# Nanobody substitutions against a Chryseobacterium SmpA/OmlA domain

This site mixes aromatic side chains with acidic and basic ones across a set of strands and adjoining loops. A binder has to cover the greasy rings without stranding the charges and polar groups beside them. The target was the lipoprotein SmpA/OmlA domain-containing protein of Chryseobacterium sp. Leaf180, and the binder was a nanobody. Nothing was tested at the bench: all structures and effects on binding were computed.

Target sequence: MDAIHDRQFEKVKKGMNISECRNILGEPDESKIFDNYIMDVYYYFPMAEARFFYSQKDRKLRTTWRTDCD

Starting nanobody: QVQLQESGGGLVQAGGSLRLSCAASGSSISTSLVGWYRQAPGKQREFVAISVNEELFYAGSVKGRFTISRDNAKNTVYLQMNSLEPEDTAVYYCNVETSKGKYWGQGTQVTVSA

Backbone model:
């Protein structure tokens, strides 16, 4: 499923609420909740991932991580 | 292939400190997601700390006592553990995730005596 592109990533900014991010990115393929953060994971072809880390307290985006990131 | 070598575990009295190290080889960790997890006997492996970009994330039970850090020049991840409690007793695992795969160390035992 080709749901994630560089243009979608550019629309998502630190500080956005998890709901706003998910509206842009679609439902995550996986989501895990830890003591102080929520991690959404998106998989895309060929074997790449993008991860979005939200604070559990205020549910706002703190940072992201992608495979293939230079 | 990334290979991970953990060290620094041992036996320590409650209130003491330990510093765990995880030396990575085979690939740079500078852009990697790195973290520490732990598993006590009879329990599932649980998150301890993750370092990604400029952000650090900690389990609530260790926040304020443990510090994850990395030295990219040495390709090494650290976990400084202060004010250790018997409940911190576990095997601690280093985790590194890269574009090429997800890697785990073999673990290092930390035992905190009352």
């Amino acid at each position: 499923m080709d749901a994630i592109h560089d243009r979608q990533f550019e629309k998502v900014k630190k500080g956005m609420n998890i709901s706003e991010c998910r509206n842009i990115l679609g439902e995550p393929d996986e989501s895990k909740i830890f003591d102080n953060y929520i991690m959404d994971v998106y998989y895309y072809f060929p074997m790449a991932e993008a991860r979005f880390f939200y604070s559990q307290k205020d549910r706002k985006l703190r940072t992201t991580w992608r495979t293939d990131c230079d | 292939q990334v290979q991970l070598q953990e060290s620094g575990g041992g036996l320590v009295q409650a209130g003491g400190s330990l510093r765990l190290s995880c030396a990575a080889s085979g690939s740079s960790i500078s852009t990697s997601l790195v973290g520490w997890y732990r598993q006590a006997p009879g329990k599932q492996r649980e998150f301890v700390a993750i370092s990604v970009n400029e952000e650090l994330f900690y389990a609530g039970s260790v926040k304020g006592r443990f510090t994850i850090s990395r030295d990219n020049a040495k390709n090494t991840v650290y976990l400084q553990m202060n004010s250790l409690e018997p409940e911190d007793t576990a095997v601690y695992y280093c985790n590194v995730e890269t574009s090429k795969g997800k890697y785990w160390g073999q673990g290092t035992q930390v035992t905190v005596s009352a």

Numbering runs sequentially along each chain and follows no antibody scheme. Each mutant was compared with its parent, the best design up to that point.

## Phe57Val/Gly101Arg

This mutant scored above the starting design and became the parent. In CDR2, Phe57 had rested on target Tyr37, Phe53 and Arg62. Valine traded Arg62 for Phe34, settling among aromatic rings, while Arg101 in CDR3 only grazed target Thr67. The pose shifted, and binder Glu55 gained a hydrogen bond to target Tyr37. The smaller valine may have allowed this reseating, but neither substitution was tested alone.

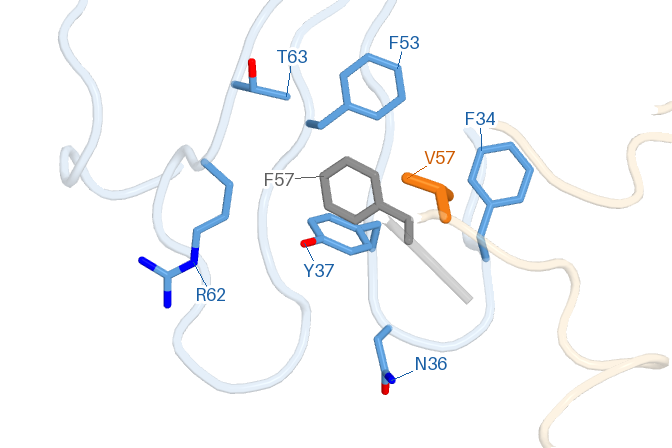
Phe57Val near target Phe34, Tyr37, Phe53 and Arg62, with the old side chain gray, the new one orange and target residues blue. In every panel, a dashed line is a polar contact in that particular model; the description keeps to bonds found in a majority of the models.

## Asn53Asp/Glu55Asp

These CDR2 substitutions were predicted to weaken binding sharply. Asn53 had hydrogen-bonded to target Thr63 and the Thr64 backbone, and aspartate exchanged those bonds for a salt bridge with target Lys14. Asp55 kept the bond to target Tyr37 and paired with Arg62. The new charge pairs apparently did not make up for the lost hydrogen bonding.

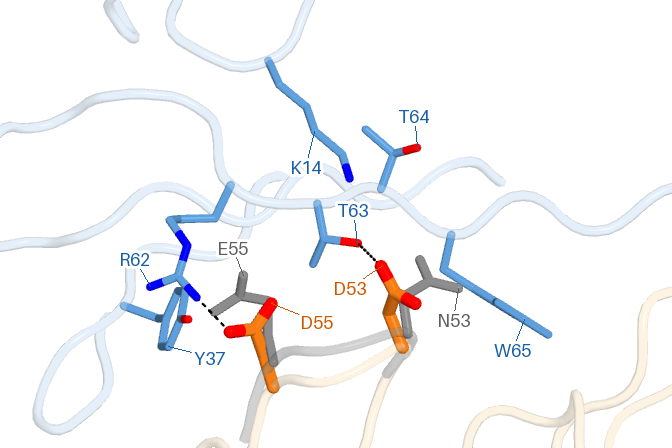
Asn53Asp/Glu55Asp with target Lys14, Tyr37, Arg62, Thr63 and Thr64.

## Tyr58Trp

Tryptophan at this CDR2 position was predicted to strengthen binding and was carried forward. Tyr58 had offered only a backbone hydrogen bond to target Asp35. Trp58 kept it, packed against Asp35 and Asn36, and added hydrogen bonds to both. The broad indole, with its NH donor, probably suited this polar loop.

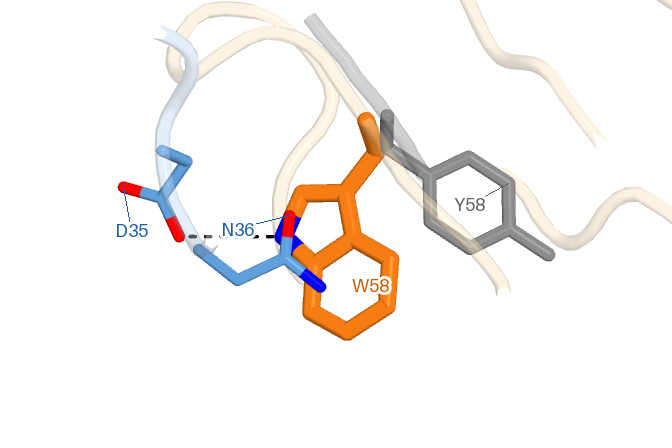
Tyr58Trp beside target Asp35 and Asn36.

## Leu33Phe/Glu55His

This pair scored level with the parent and was not kept. In CDR1, Phe33 extended leucine's contact with target Trp65 to Arg51 and Phe53. His55 preserved the hydrogen bond to target Tyr37 but stopped packing on its ring. Binder Ile50 and Val52 lost contact with target Phe53 and Thr63, respectively, perhaps offsetting any gain.

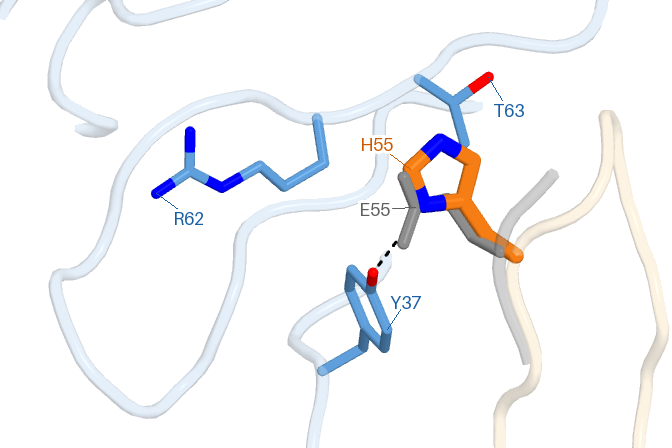
Glu55His with target Tyr37, Arg62 and Thr63.

## Leu33Phe

Alone, Leu33Phe scored far below the parent. The ring again reached target Arg51, Phe53 and Trp65, so the contacts did not explain the drop. Comparison with the previous mutant suggested that His55 had compensated for an unfavorable phenylalanine.

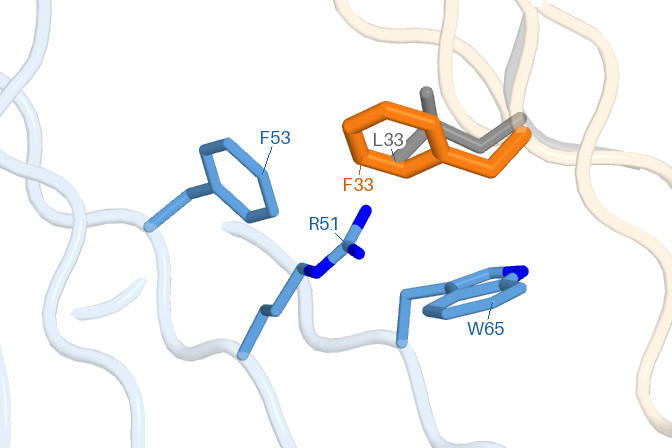
Leu33Phe against target Arg51, Phe53 and Trp65.

## Ser32Glu/Trp58Tyr

Weaker binding was predicted for this combination. CDR1 position 32 only brushed target Trp65, whether serine or glutamate. Restoring Tyr58 removed the packing and added hydrogen bonds at target Asp35 and Asn36. That reversed an earlier gain and could account for the result without any effect from Glu32.

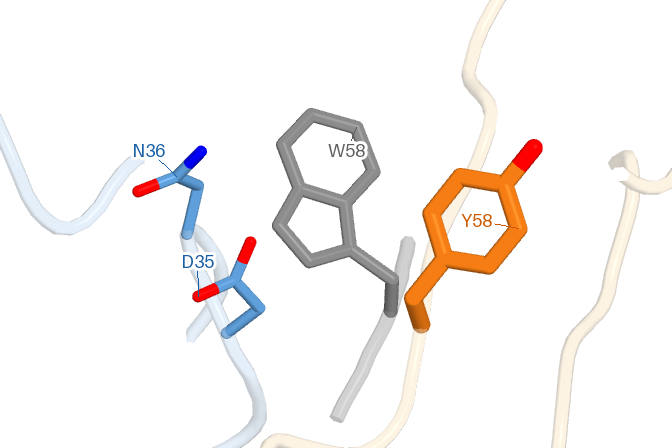
Trp58Tyr beside target Asp35 and Asn36.

## Leu33Ile

The isoleucine mutant scored below the parent. It kept leucine's contact with target Trp65 and added Arg51, but in CDR3 the salt bridges from Lys100 to target Asp68 and from Lys102 to target Glu49 disappeared. Branching closer to the backbone may have altered how the neighboring loops sat.

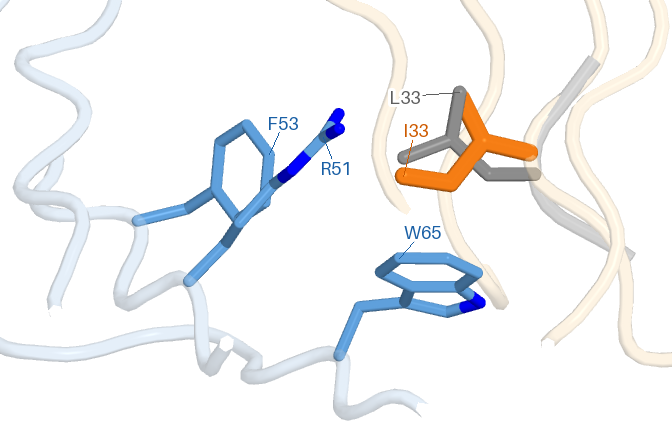
Leu33Ile near target Arg51, Phe53 and Trp65.

## Leu33Thr/Asn53Tyr

Together, these were predicted to weaken binding greatly. Thr33 still touched target Trp65, though with less nonpolar surface to offer. Tyr53 also lay against Trp65, abandoning asparagine's hydrogen bonds to target Thr63 and Thr64. The salt bridge from binder Lys102 to target Glu49 went too. Either substitution could have been responsible.

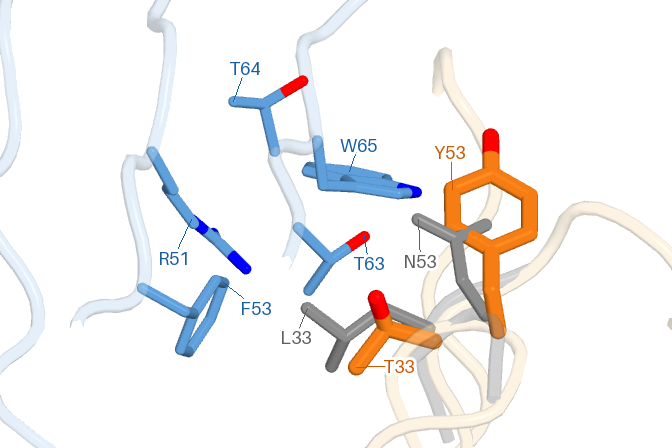
Leu33Thr/Asn53Tyr around target Thr63, Thr64 and Trp65.

## Ala59Tyr/Lys100Tyr

This mutant fell far below the parent and could not be placed reliably on the target. Ala59 in CDR2 had skimmed target Asp35, while Lys100 had formed salt bridges with target Asp68 and Asp70. Crowding at 59 and loss of charge at 100 were both plausible causes.

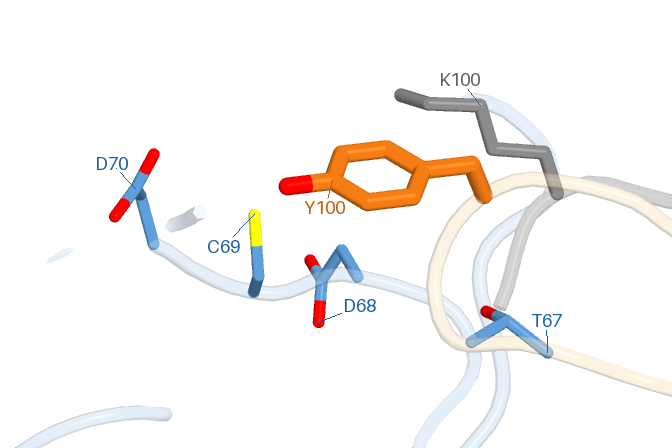
Lys100Tyr near target Thr67, Asp68, Cys69 and Asp70.

## Val52Gln/Lys100Asn

Predicted binding weakened severely with this pair, and the binding mode was uncertain. Val52 in CDR2 had packed against target Phe53 and Thr63, where a longer, polar glutamine might fit poorly. Asn100 could not replace lysine's charge beside target Asp68 and Asp70. The effects could not be separated.

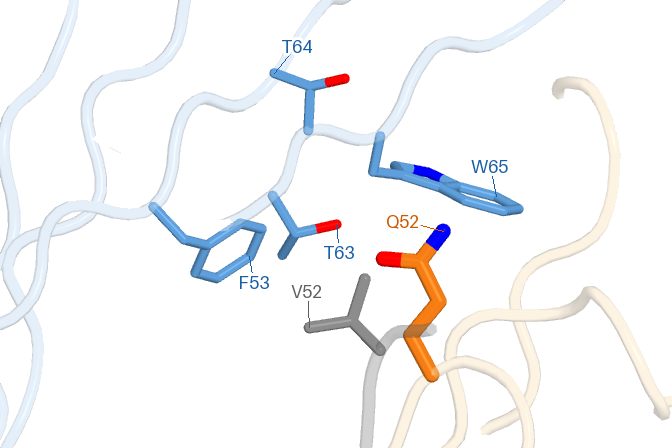
Val52Gln, laid onto the parent's pose, with target Phe53, Thr63, Thr64 and Trp65.

## Asn53Asp/Trp58Tyr

The mutant scored below the parent. Asp53 paired with target Lys14 and this time kept the hydrogen bond to Thr63, but lost the one to the Thr64 backbone. Tyr58 again held only its backbone bond to target Asp35. Since tyrosine was already the poorer choice there, the aspartate's share was unclear.

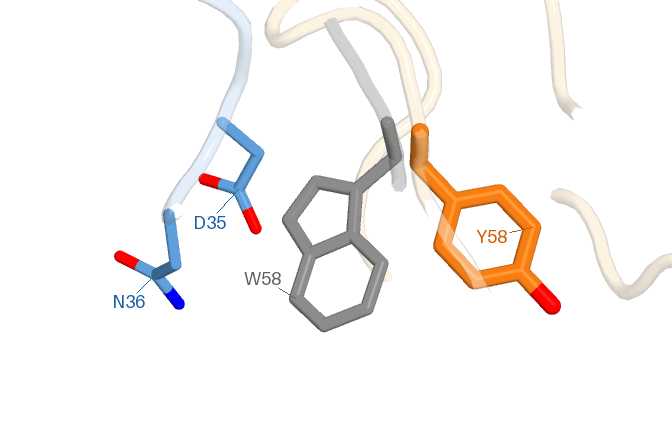
Trp58Tyr with target Asp35 and Asn36.

## Asn53His/Val57Ile

These substitutions left predicted binding essentially unchanged, and the parent stayed. His53 reproduced asparagine's hydrogen bonds to target Thr63 and the Thr64 backbone, as imidazole can also donate and accept. Ile57 met the same target rings as valine: Phe34, Tyr37 and Phe53.

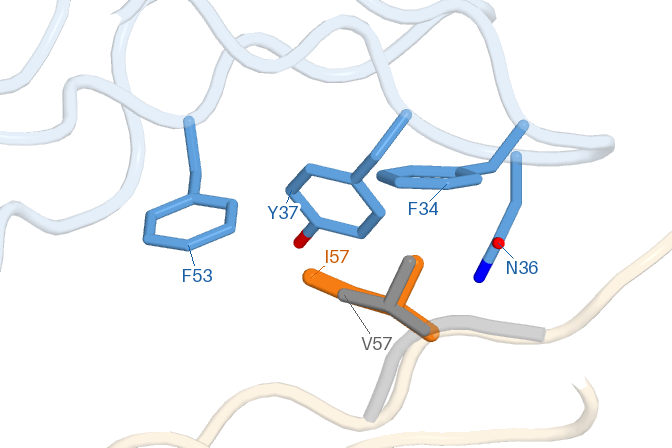
Val57Ile among target Phe34, Asn36, Tyr37 and Phe53.

## Thr98Arg

Arginine at this CDR3 position was predicted to weaken binding. Thr98 had lightly touched target Trp65 and Thr67, whereas Arg98 found no lasting partner. Salt bridges from binder Lys63 to target Asp35 and from binder Lys100 to target Asp68 were lost, suggesting an indirect cost.

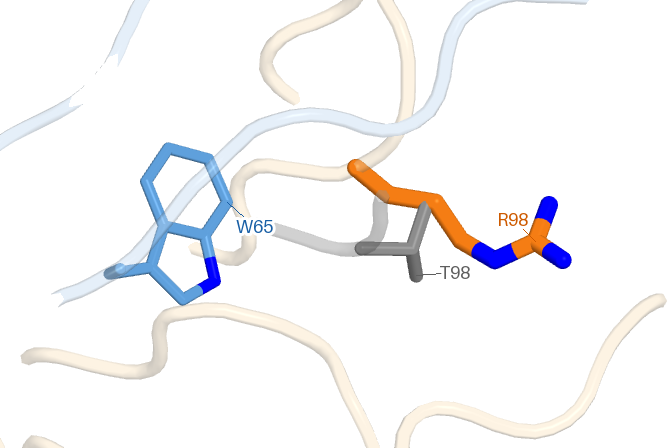
Thr98Arg near target Trp65.

## Ser32Gln/Glu55His

This pair scored above the parent and replaced it. Like serine, Gln32 made only glancing contact with target Trp65. His55 retained glutamate's hydrogen bond to target Tyr37 and its packing on Arg62 and Thr63, while binder Ser99 and Lys100 lost a hydrogen bond and a salt bridge to target Asp68. The contacts did not explain the gain. Histidine's apparent benefit alongside Phe33 hinted at position 55, but a contribution from Gln32 remained possible.

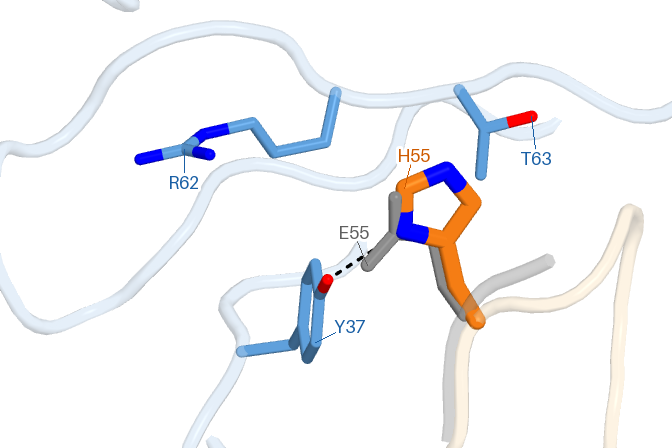
Glu55His beside target Tyr37, Arg62 and Thr63.

## Leu33Arg/Val52Thr

A large loss of binding was predicted, and no dependable pose emerged. Leu33 and Val52 had both packed on target Trp65, with Val52 also covering Phe53 and Thr63. Introducing a charge and a hydroxyl probably spoiled this nonpolar patch, and Arg33 may also have been repelled by target Arg51.

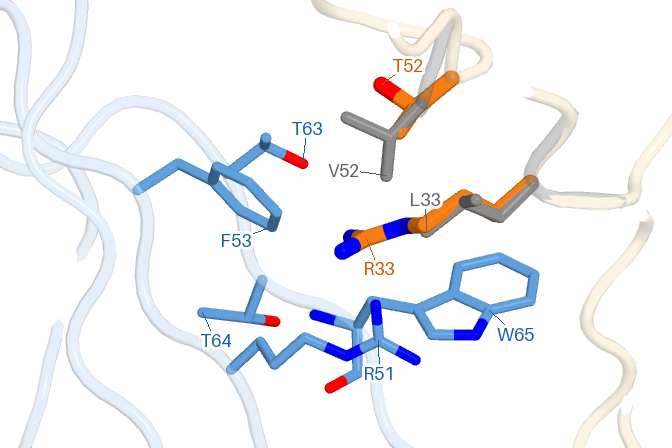
Leu33Arg/Val52Thr, laid onto the parent's pose, near target Arg51, Phe53, Thr63 and Trp65.

## Leu56Val/Ser99Asn

This mutant scored far below the parent. Val56 in CDR2 kept leucine's backbone hydrogen bond to target Asn36. Asn99 in CDR3 kept serine's backbone pairing with target Asp68 but lost the bond to Thr67. Binder Trp58 also lost its packing and side-chain bond at target Asp35, and binder Val52 left Trp65. The damage seemed to spread beyond the substituted positions.

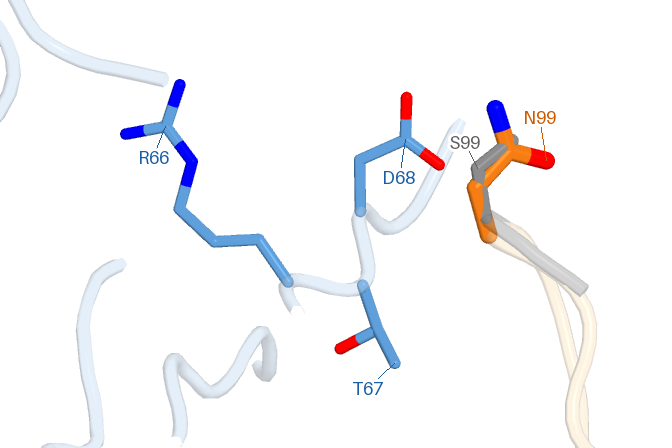
Ser99Asn with target Arg66, Thr67 and Asp68.

## The resulting design

The best design carried Ser32Gln/Glu55His/Phe57Val/Tyr58Trp/Gly101Arg. It scored far above the start, with a confidently predicted interface.

Final nanobody: QVQLQESGGGLVQAGGSLRLSCAASGSSISTQLVGWYRQAPGKQREFVAISVNEHLVWAGSVKGRFTISRDNAKNTVYLQMNSLEPEDTAVYYCNVETSKRKYWGQGTQVTVSA

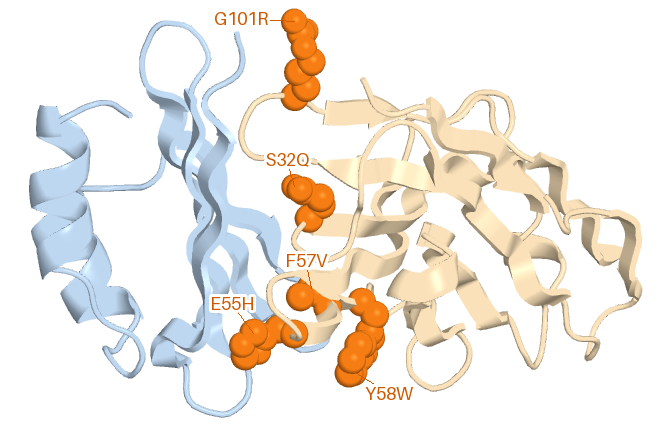
The final complex, with the target pale blue, the binder pale orange and side chains that differ from the start as orange spheres.

## What the predictions favor

CDR2 carried much of the modelled interface. The predictions favor compact aliphatic side chains on the target's aromatic rings: binder Val52 against Phe53 and Trp65, and valine or isoleucine at 57 against Phe34, Tyr37 and Phe53. In CDR1, leucine at 33 suited target Trp65 better than phenylalanine or isoleucine.

At the polar edges, the best-supported choice was binder Trp58 on target Asp35 and Asn36. Binder position 53 appeared to want asparagine or histidine, bonding to target Thr63 and Thr64, and histidine at 55 served target Tyr37 without an acidic charge.

The best design also kept binder Ser99 and Lys100 bonded through their backbones to the target's tail, from Thr67 to Asp70. Its salt bridges joined binder Lys63, Glu97 and Lys102 to target Asp35, Arg51 and Glu49, respectively.

The predictions argue against arginine at binder position 98 and, less firmly because the substitutions came in pairs, against polar residues at 33 or 52, aspartate or tyrosine at 53, and replacing Lys100. Extra contacts or a new salt bridge did not reliably strengthen predicted binding.